Our target was subunit IIA of the PTS lactose transporter from Bacilli, and our binder was a 70-residue miniprotein. Every structure here was computed, and every verdict reflects a prediction about the interface rather than a measured affinity.

Here is the target: MEQINKEELALISMNVILHAGNARDYVFQAVDKASNGDFNQADELMKKADDEIVIAHKVQTNTLQQEAEGIEIPYSPLFGHAQDTLMTVKSEMNIMREIIKLYKKI

And here is the starting design: MSLEEMFEEAGRKLVEAAEKGDIETVEEVLEEIREIIEENEGESPEIMQHFKRLAAVAKDVEALDRKKAQ

Here is the predicted structure of the unmutated complex.
Amino acid sequence: MEQINKEELALISMNVILHAGNARDYVFQAVDKASNGDFNQADELMKKADDEIVIAHKVQTNTLQQEAEGIEIPYSPLFGHAQDTLMTVKSEMNIMREIIKLYKKI
Amino acid sequence: MSLEEMFEEAGRKLVEAAEKGDIETVEEVLEEIREIIEENEGESPEIMQHFKRLAAVAKDVEALDRKKAQ
């Protein structure tokens, strides 16, 4: 029976947090650009945010898929925090996409 | 309710109100956001940046409505 060791899980967790944070930063910049009417730059920054989320989500999904295949994931509040952070950023991005659309109309 | 849940709800409410031209609700959301920022000052600075951004959007919507009324 295989298990992800705690040090490896911490690195996975920090990787998820890092990419989710990068996405959050790109989203912040995108909304700022949209508020100034720079919609091409806002769209470009949102694409960069999407790329970061894809990376973070892939790392998390790979880890959870290993558990579903029988590899044990040790208890880790840090991993739980990483998962919560990613979900929060994804929710923030969905709201901010709608905000950018709103700026384009007004 | 967590700060993350409060953000999602405030954002959704703001977008819906702005799309309908419901400025009274936009003003209500702005006040709710101001209270959240004040009550949580110094905590969770990353999410507070997003609350401040949402407040700025609410102010932009309100300002554009005032210009139309003139």

The binder lay against the target with its first and third helices. Along helix 1, Phe7, Val15 and Ala18 covered a hydrophobic strip that included the target's Ile95, Met96, Ile99 and Leu102, while Glu8 hydrogen-bonded to target Ser91 and Glu19 paired with target Lys105. Helix 3 stretched from a salt bridge with target Arg24 to a contact with target Ile106. Each substitution was made on the best design so far.

## Design 1: G11L

There was reason to expect that G11L made binding much weaker. Gly11, on helix 1, just grazed target Ile95, and with leucine there the binder could not be placed reliably. Glycine has no side chain, so we might infer that the helix sat too close to the target to accommodate a large one.

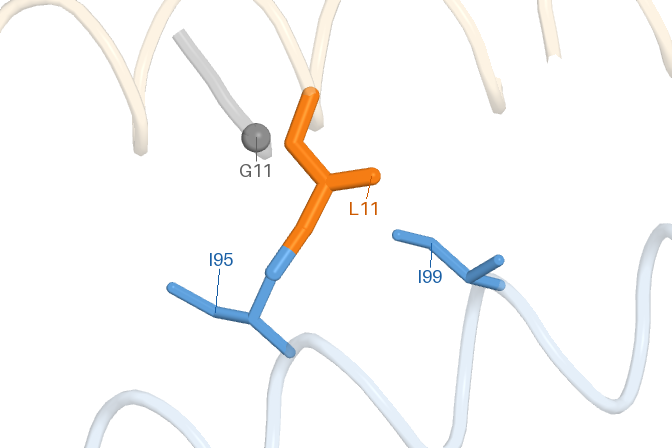
G11L beside target Ile95 and Ile99, with the old residue gray, the new one orange and the target's residues blue, as in all the close-ups. Dashes in these pictures mark polar contacts in a single prediction; the text goes by what most predictions agree on, which may be fewer bonds.

## Design 2: Q49E

The Q49E variant was compared with the starting design, and its predicted binding was about equivalent. On helix 3, glutamine and glutamate alike only brushed target Phe28, so the added charge probably had little to interact with.

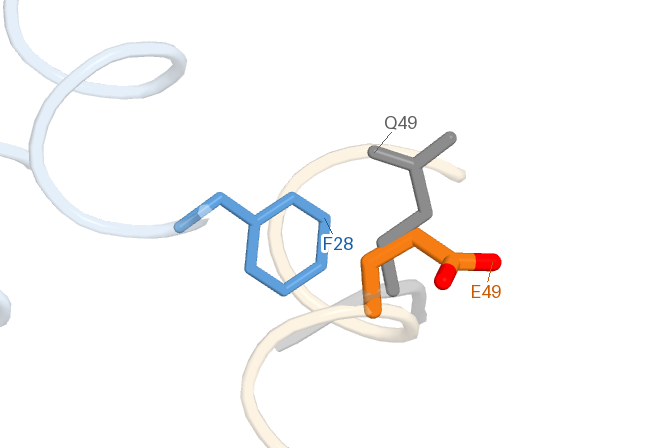
Q49E beside target Phe28.

## Design 3: V61R

V61R on the binder sent predicted binding sharply down. Val61 of helix 3 had lightly touched target Leu102 and Ile106, and the variant had no dependable binding arrangement. A long, charged side chain was presumably hard to fit among those hydrophobic neighbours.

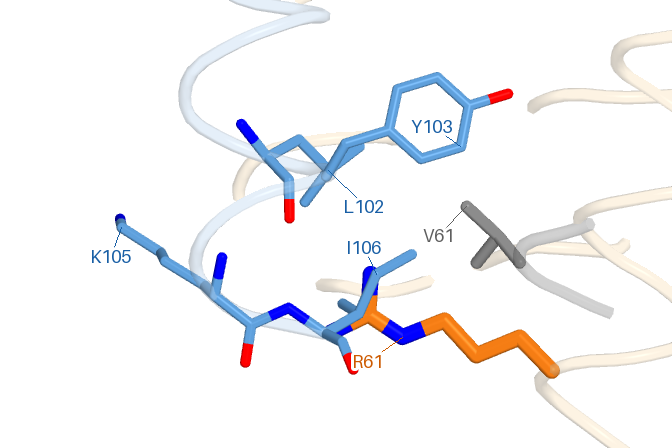
V61R laid onto the earlier design's pose, with target Leu102, Tyr103, Lys105 and Ile106.

## Design 4: D60Y

The modelled interface after D60Y was far less stable. Asp60, on helix 3, had rested against target Tyr103 and hydrogen-bonded to it. Tyrosine left the binder's position uncertain, and either the missing carboxylate or the added bulk could have been responsible.

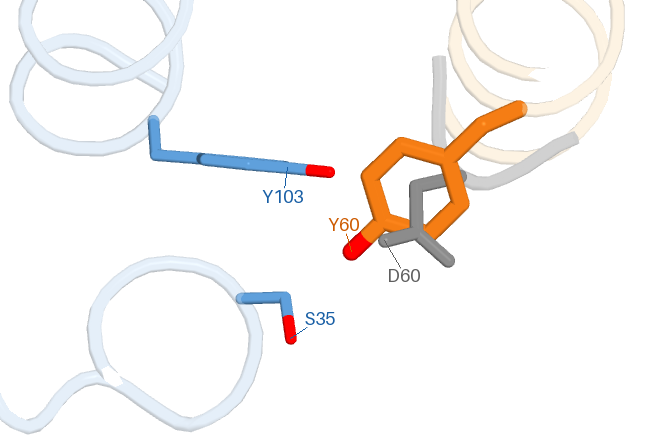
D60Y near target Ser35 and Tyr103.

## Design 5: L64K

For the L64K variant, computed affinity rose relative to the starting design. Near the end of helix 3, both leucine and lysine leaned on target Ile106, so the contacts did not explain the gain. Lysine does combine a hydrocarbon stem with a water-loving tip, which may have suited this edge of the interface. L64K was carried forward.

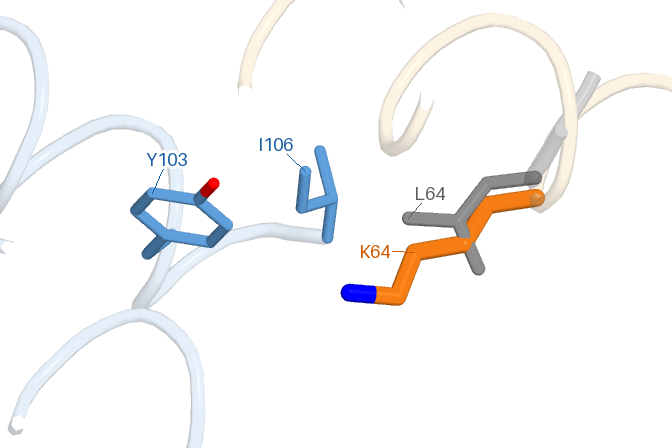
L64K with target Tyr103 and Ile106.

## Design 6: E4L

Predicted affinity for the E4L variant went up substantially. Early in helix 1, Glu4 had touched target Thr88, whereas leucine also reached Met87 and Ser91. Covering that patch with a hydrophobic side chain probably cost less than stripping water from a charged one.

Elsewhere, binder Glu19 no longer sat near the like charge of target Glu98, and binder Gln49 lost its contact with target Phe28. With both E4L and L64K, this became the best design so far.

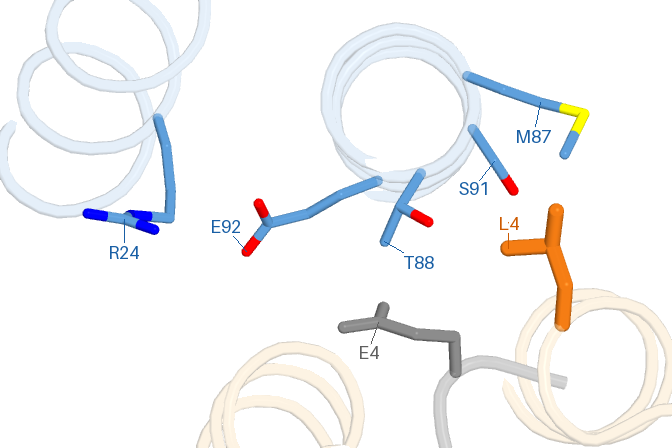
E4L with nearby target residues, including Met87, Thr88 and Ser91.

## Design 7: R12Q

R12Q was expected to weaken binding. At this helix 1 position, arginine and glutamine each made only glancing contact with target Ile95, leaving no clear structural explanation. Arg12 stayed.

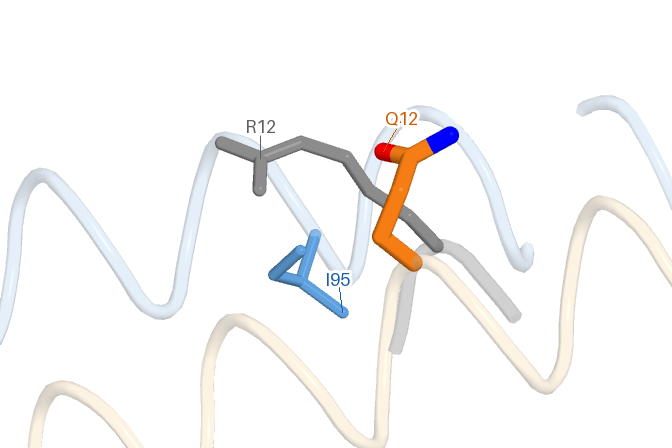
R12Q beside target Ile95.

## Design 8: H50R

Set against the best design so far, the H50R variant was predicted to bind worse. His50 of helix 3 had nestled against target Arg24 and Glu92, hydrogen-bonding to the latter. Arginine formed a salt bridge with Glu92 but brought its positive charge close to Arg24, and binder Arg53 lost contact with target Met96. Repulsion or crowding may have outweighed the new bridge.

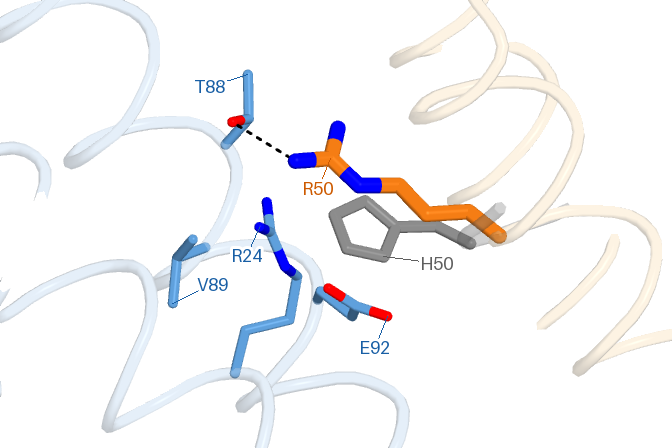
H50R among target Arg24, Thr88, Val89 and Glu92.

## Design 9: K68Q

With K68Q on the binder, predicted binding was down. Lys68, at the far end of helix 3, had skimmed target Ile106, while glutamine made no consistent contact. Lysine's reach or charge may have helped, though so faint a contact is thin evidence.

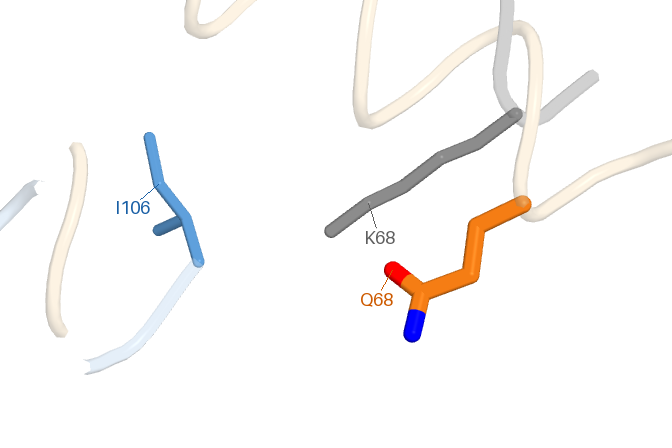
K68Q near target Ile106.

## Design 10: V15H

After V15H, the interface was predicted to be much less stable. Val15 of helix 1 had sat against target Glu98 and Ile99, and histidine yielded no convincing complex. Its larger, polar ring was probably a poor match for a space occupied by a compact hydrophobic group.

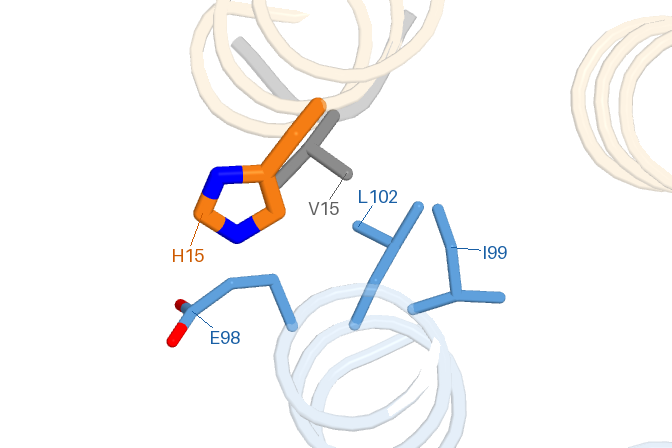
V15H with target Glu98, Ile99 and Leu102.

## Design 11: D60A

For the D60A variant, computed affinity fell steeply. Alanine cannot reproduce the hydrogen bond from Asp60 to target Tyr103, and no reliable placement emerged. A small replacement had now fared badly as well as a large one, which pointed to the loss of aspartate's polar contact as the common cause.

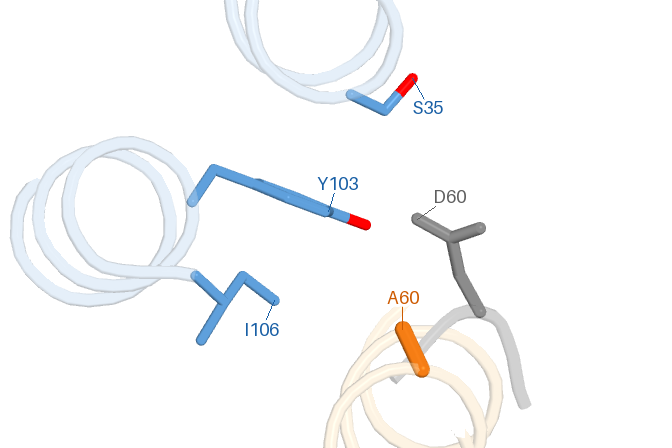
D60A with target Ser35, Tyr103 and Ile106.

## Design 12: L54W

Predicted affinity for the L54W variant went down a long way. Leu54, on helix 3, had only just reached target Ile95 and Ile99, and with tryptophan the complex was poorly defined. A light contact need not mean spare room: the big ring may have crowded the target or the binder's own core.

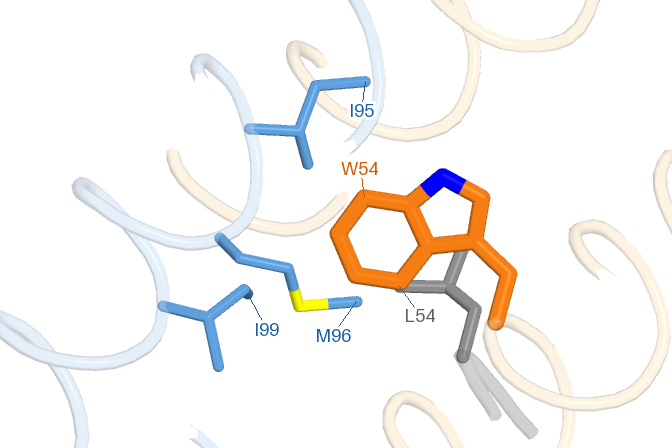
L54W near target Ile95, Met96 and Ile99.

## Design 13: H50A

There was reason to expect that H50A made binding much stronger. Alanine still touched target Glu92, although it gave up histidine's hydrogen bond to that residue and its contact with target Arg24. Around it, the interface rearranged. Binder Phe7, Arg12 and Glu46 gained packing against target Ser91, Ile95 and His81, respectively, while binder Leu4 lost target Ser91 and binder Arg53 lost target Met96.

Recall that arginine had done worse here. Together, the results suggested a cramped spot where a small, neutral residue let the helices settle more comfortably. H50A joined E4L and L64K in the best design so far.

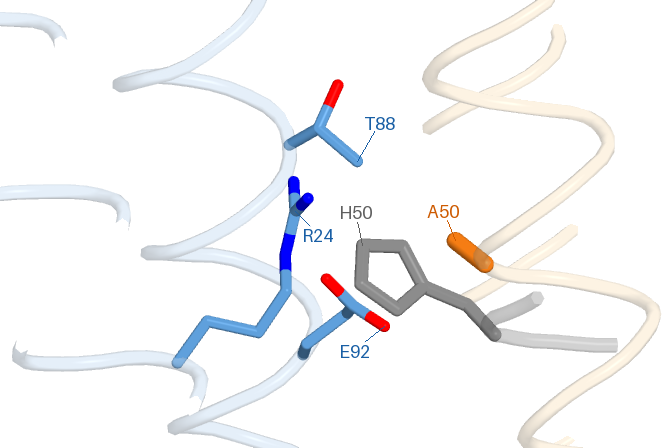
H50A with target Arg24, Thr88 and Glu92.

## Design 14: K64Y

The K64Y variant was compared with that design, and its modelled binding was far worse. By now Lys64 lay along target Tyr103 and Ile106 and donated a hydrogen bond to the backbone of target Ser35. Of these partners, tyrosine kept only Ile106, and among other shifts, binder Val15 lost target Ile99. A rigid ring apparently could not substitute for lysine's flexible stem and amino tip.

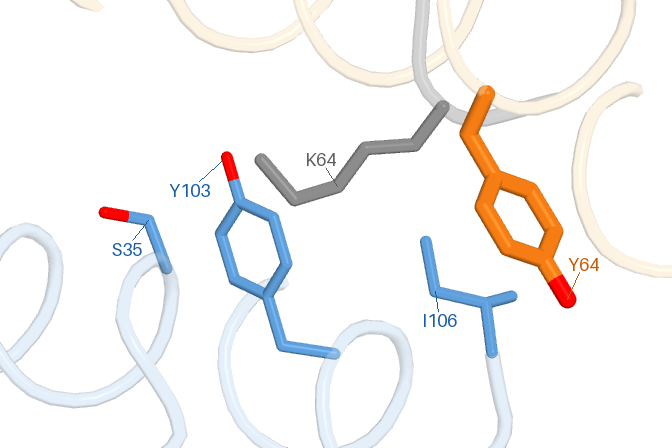
K64Y beside target Ser35, Tyr103 and Ile106.

## Design 15: K64E

K64E on the binder brought predicted binding far below that of the best design so far. Shorter and unable to donate the hydrogen bond to target Ser35, glutamate held none of lysine's contacts. Binder Val15, Val57 and Val61 also lost their packing against target Ile99, Met96 and Leu102, respectively. Lys64 thus seemed to help seat the wider interface.

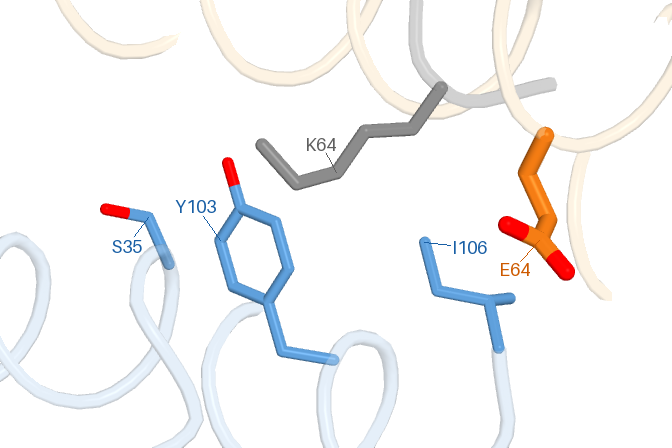
K64E beside target Ser35, Tyr103 and Ile106.

## Design 16: V57I

The computed interface after V57I was plausibly less stable. Val57 of helix 3 had rested on target Met96 and Ile99. Isoleucine kept both and added target Val31, while binder Val61 gained target Ile106. The contacts alone did not account for the decline, though the extra carbon may have strained a snug fit.

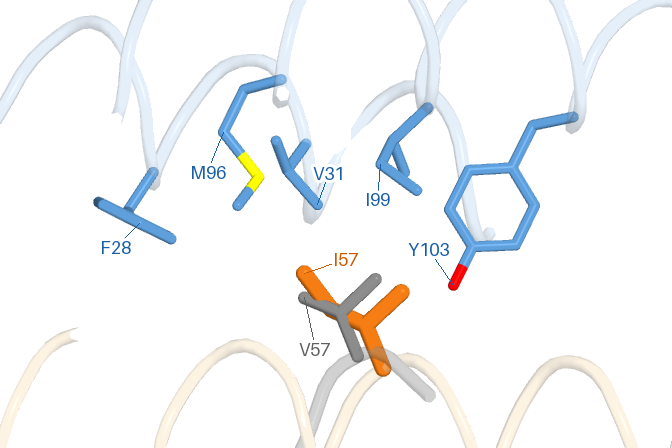
V57I with surrounding target residues, including Val31, Met96 and Ile99.

## Design 17: R12Y

For the R12Y variant, expected affinity stayed roughly level. In the best design so far, Arg12 lay against target Ile95 and Glu98 and formed a salt bridge with the latter. Tyrosine preserved the packing without the bridge, suggesting that the charge was dispensable. Binder Leu4 also traded target Thr88 for Ser91, and binder Glu8 lost target Ile95. The substitution was not kept.

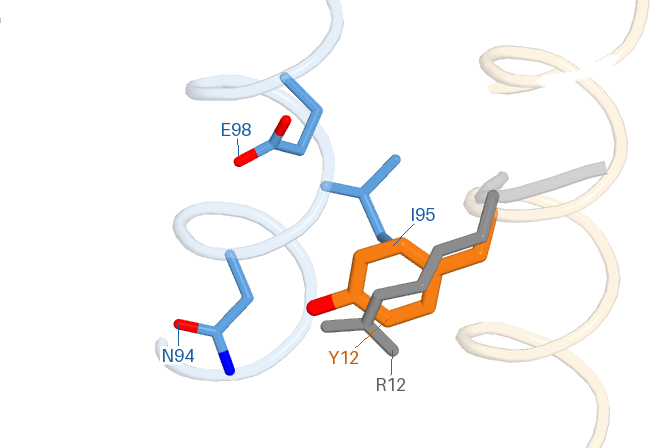
R12Y with target Asn94, Ile95 and Glu98.

## Design 18: R12L

Predicted affinity for the R12L variant stayed about the same, and arginine again remained. Leucine lost target Glu98 but retained Ile95. Arginine, tyrosine and leucine can all offer Ile95 a nonpolar surface, which glutamine perhaps did less well, although it was tried before H50A changed these contacts.

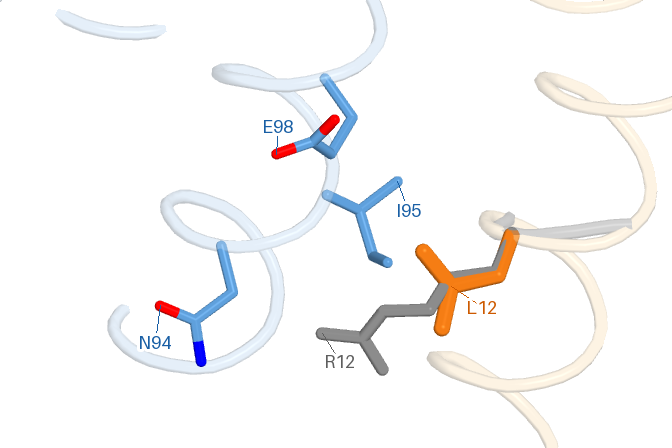
R12L with target Asn94, Ile95 and Glu98.

## What this target wants from a binder

The best design overall was design 13, E4L+H50A+L64K, with a confidently modelled interface and far better predicted binding than the start.

Here is its sequence: MSLLEMFEEAGRKLVEAAEKGDIETVEEVLEEIREIIEENEGESPEIMQAFKRLAAVAKDVEAKDRKKAQ

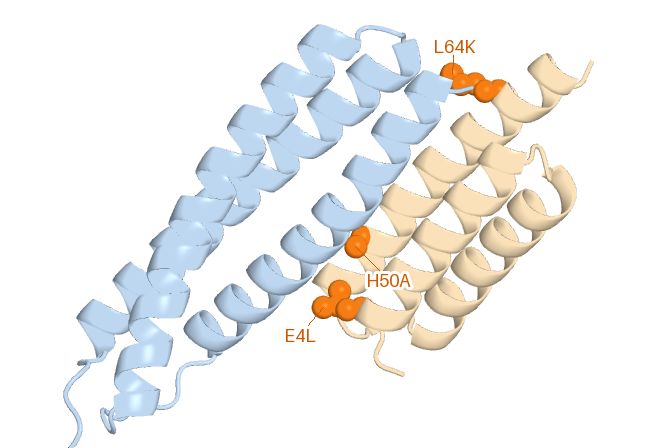
The whole final complex, with the target pale blue, the binder pale orange and the side chains of E4L+H50A+L64K as orange spheres.

So what should you take away? The predictions favored a closely fitted hydrophobic face. On binder helix 1, that meant leucine at position 4 against target Met87 and Thr88, glycine at 11 and compact valine at 15, while position 12 accepted several side chains able to cover target Ile95. Binder Phe7, Leu14 and Ala18 completed that face, with polar contacts from Glu8 and Glu19, though none of these was varied.

On helix 3, the predictions favored small alanine at 50 opposite target Glu92, flanked by untested salt bridges from binder Glu46 and Arg53, along with leucine at 54 and valines at 57 and 61. The preferred polar anchors were aspartate at 60 for target Tyr103 and lysine at 64 for the backbone of target Ser35. Lysine was also preferred to glutamine at 68.

The changes to avoid, by these predictions, were removing those anchors and adding bulk at binder positions 11, 15, 50, 54, 57 or 61, even where the larger residue offered a new contact.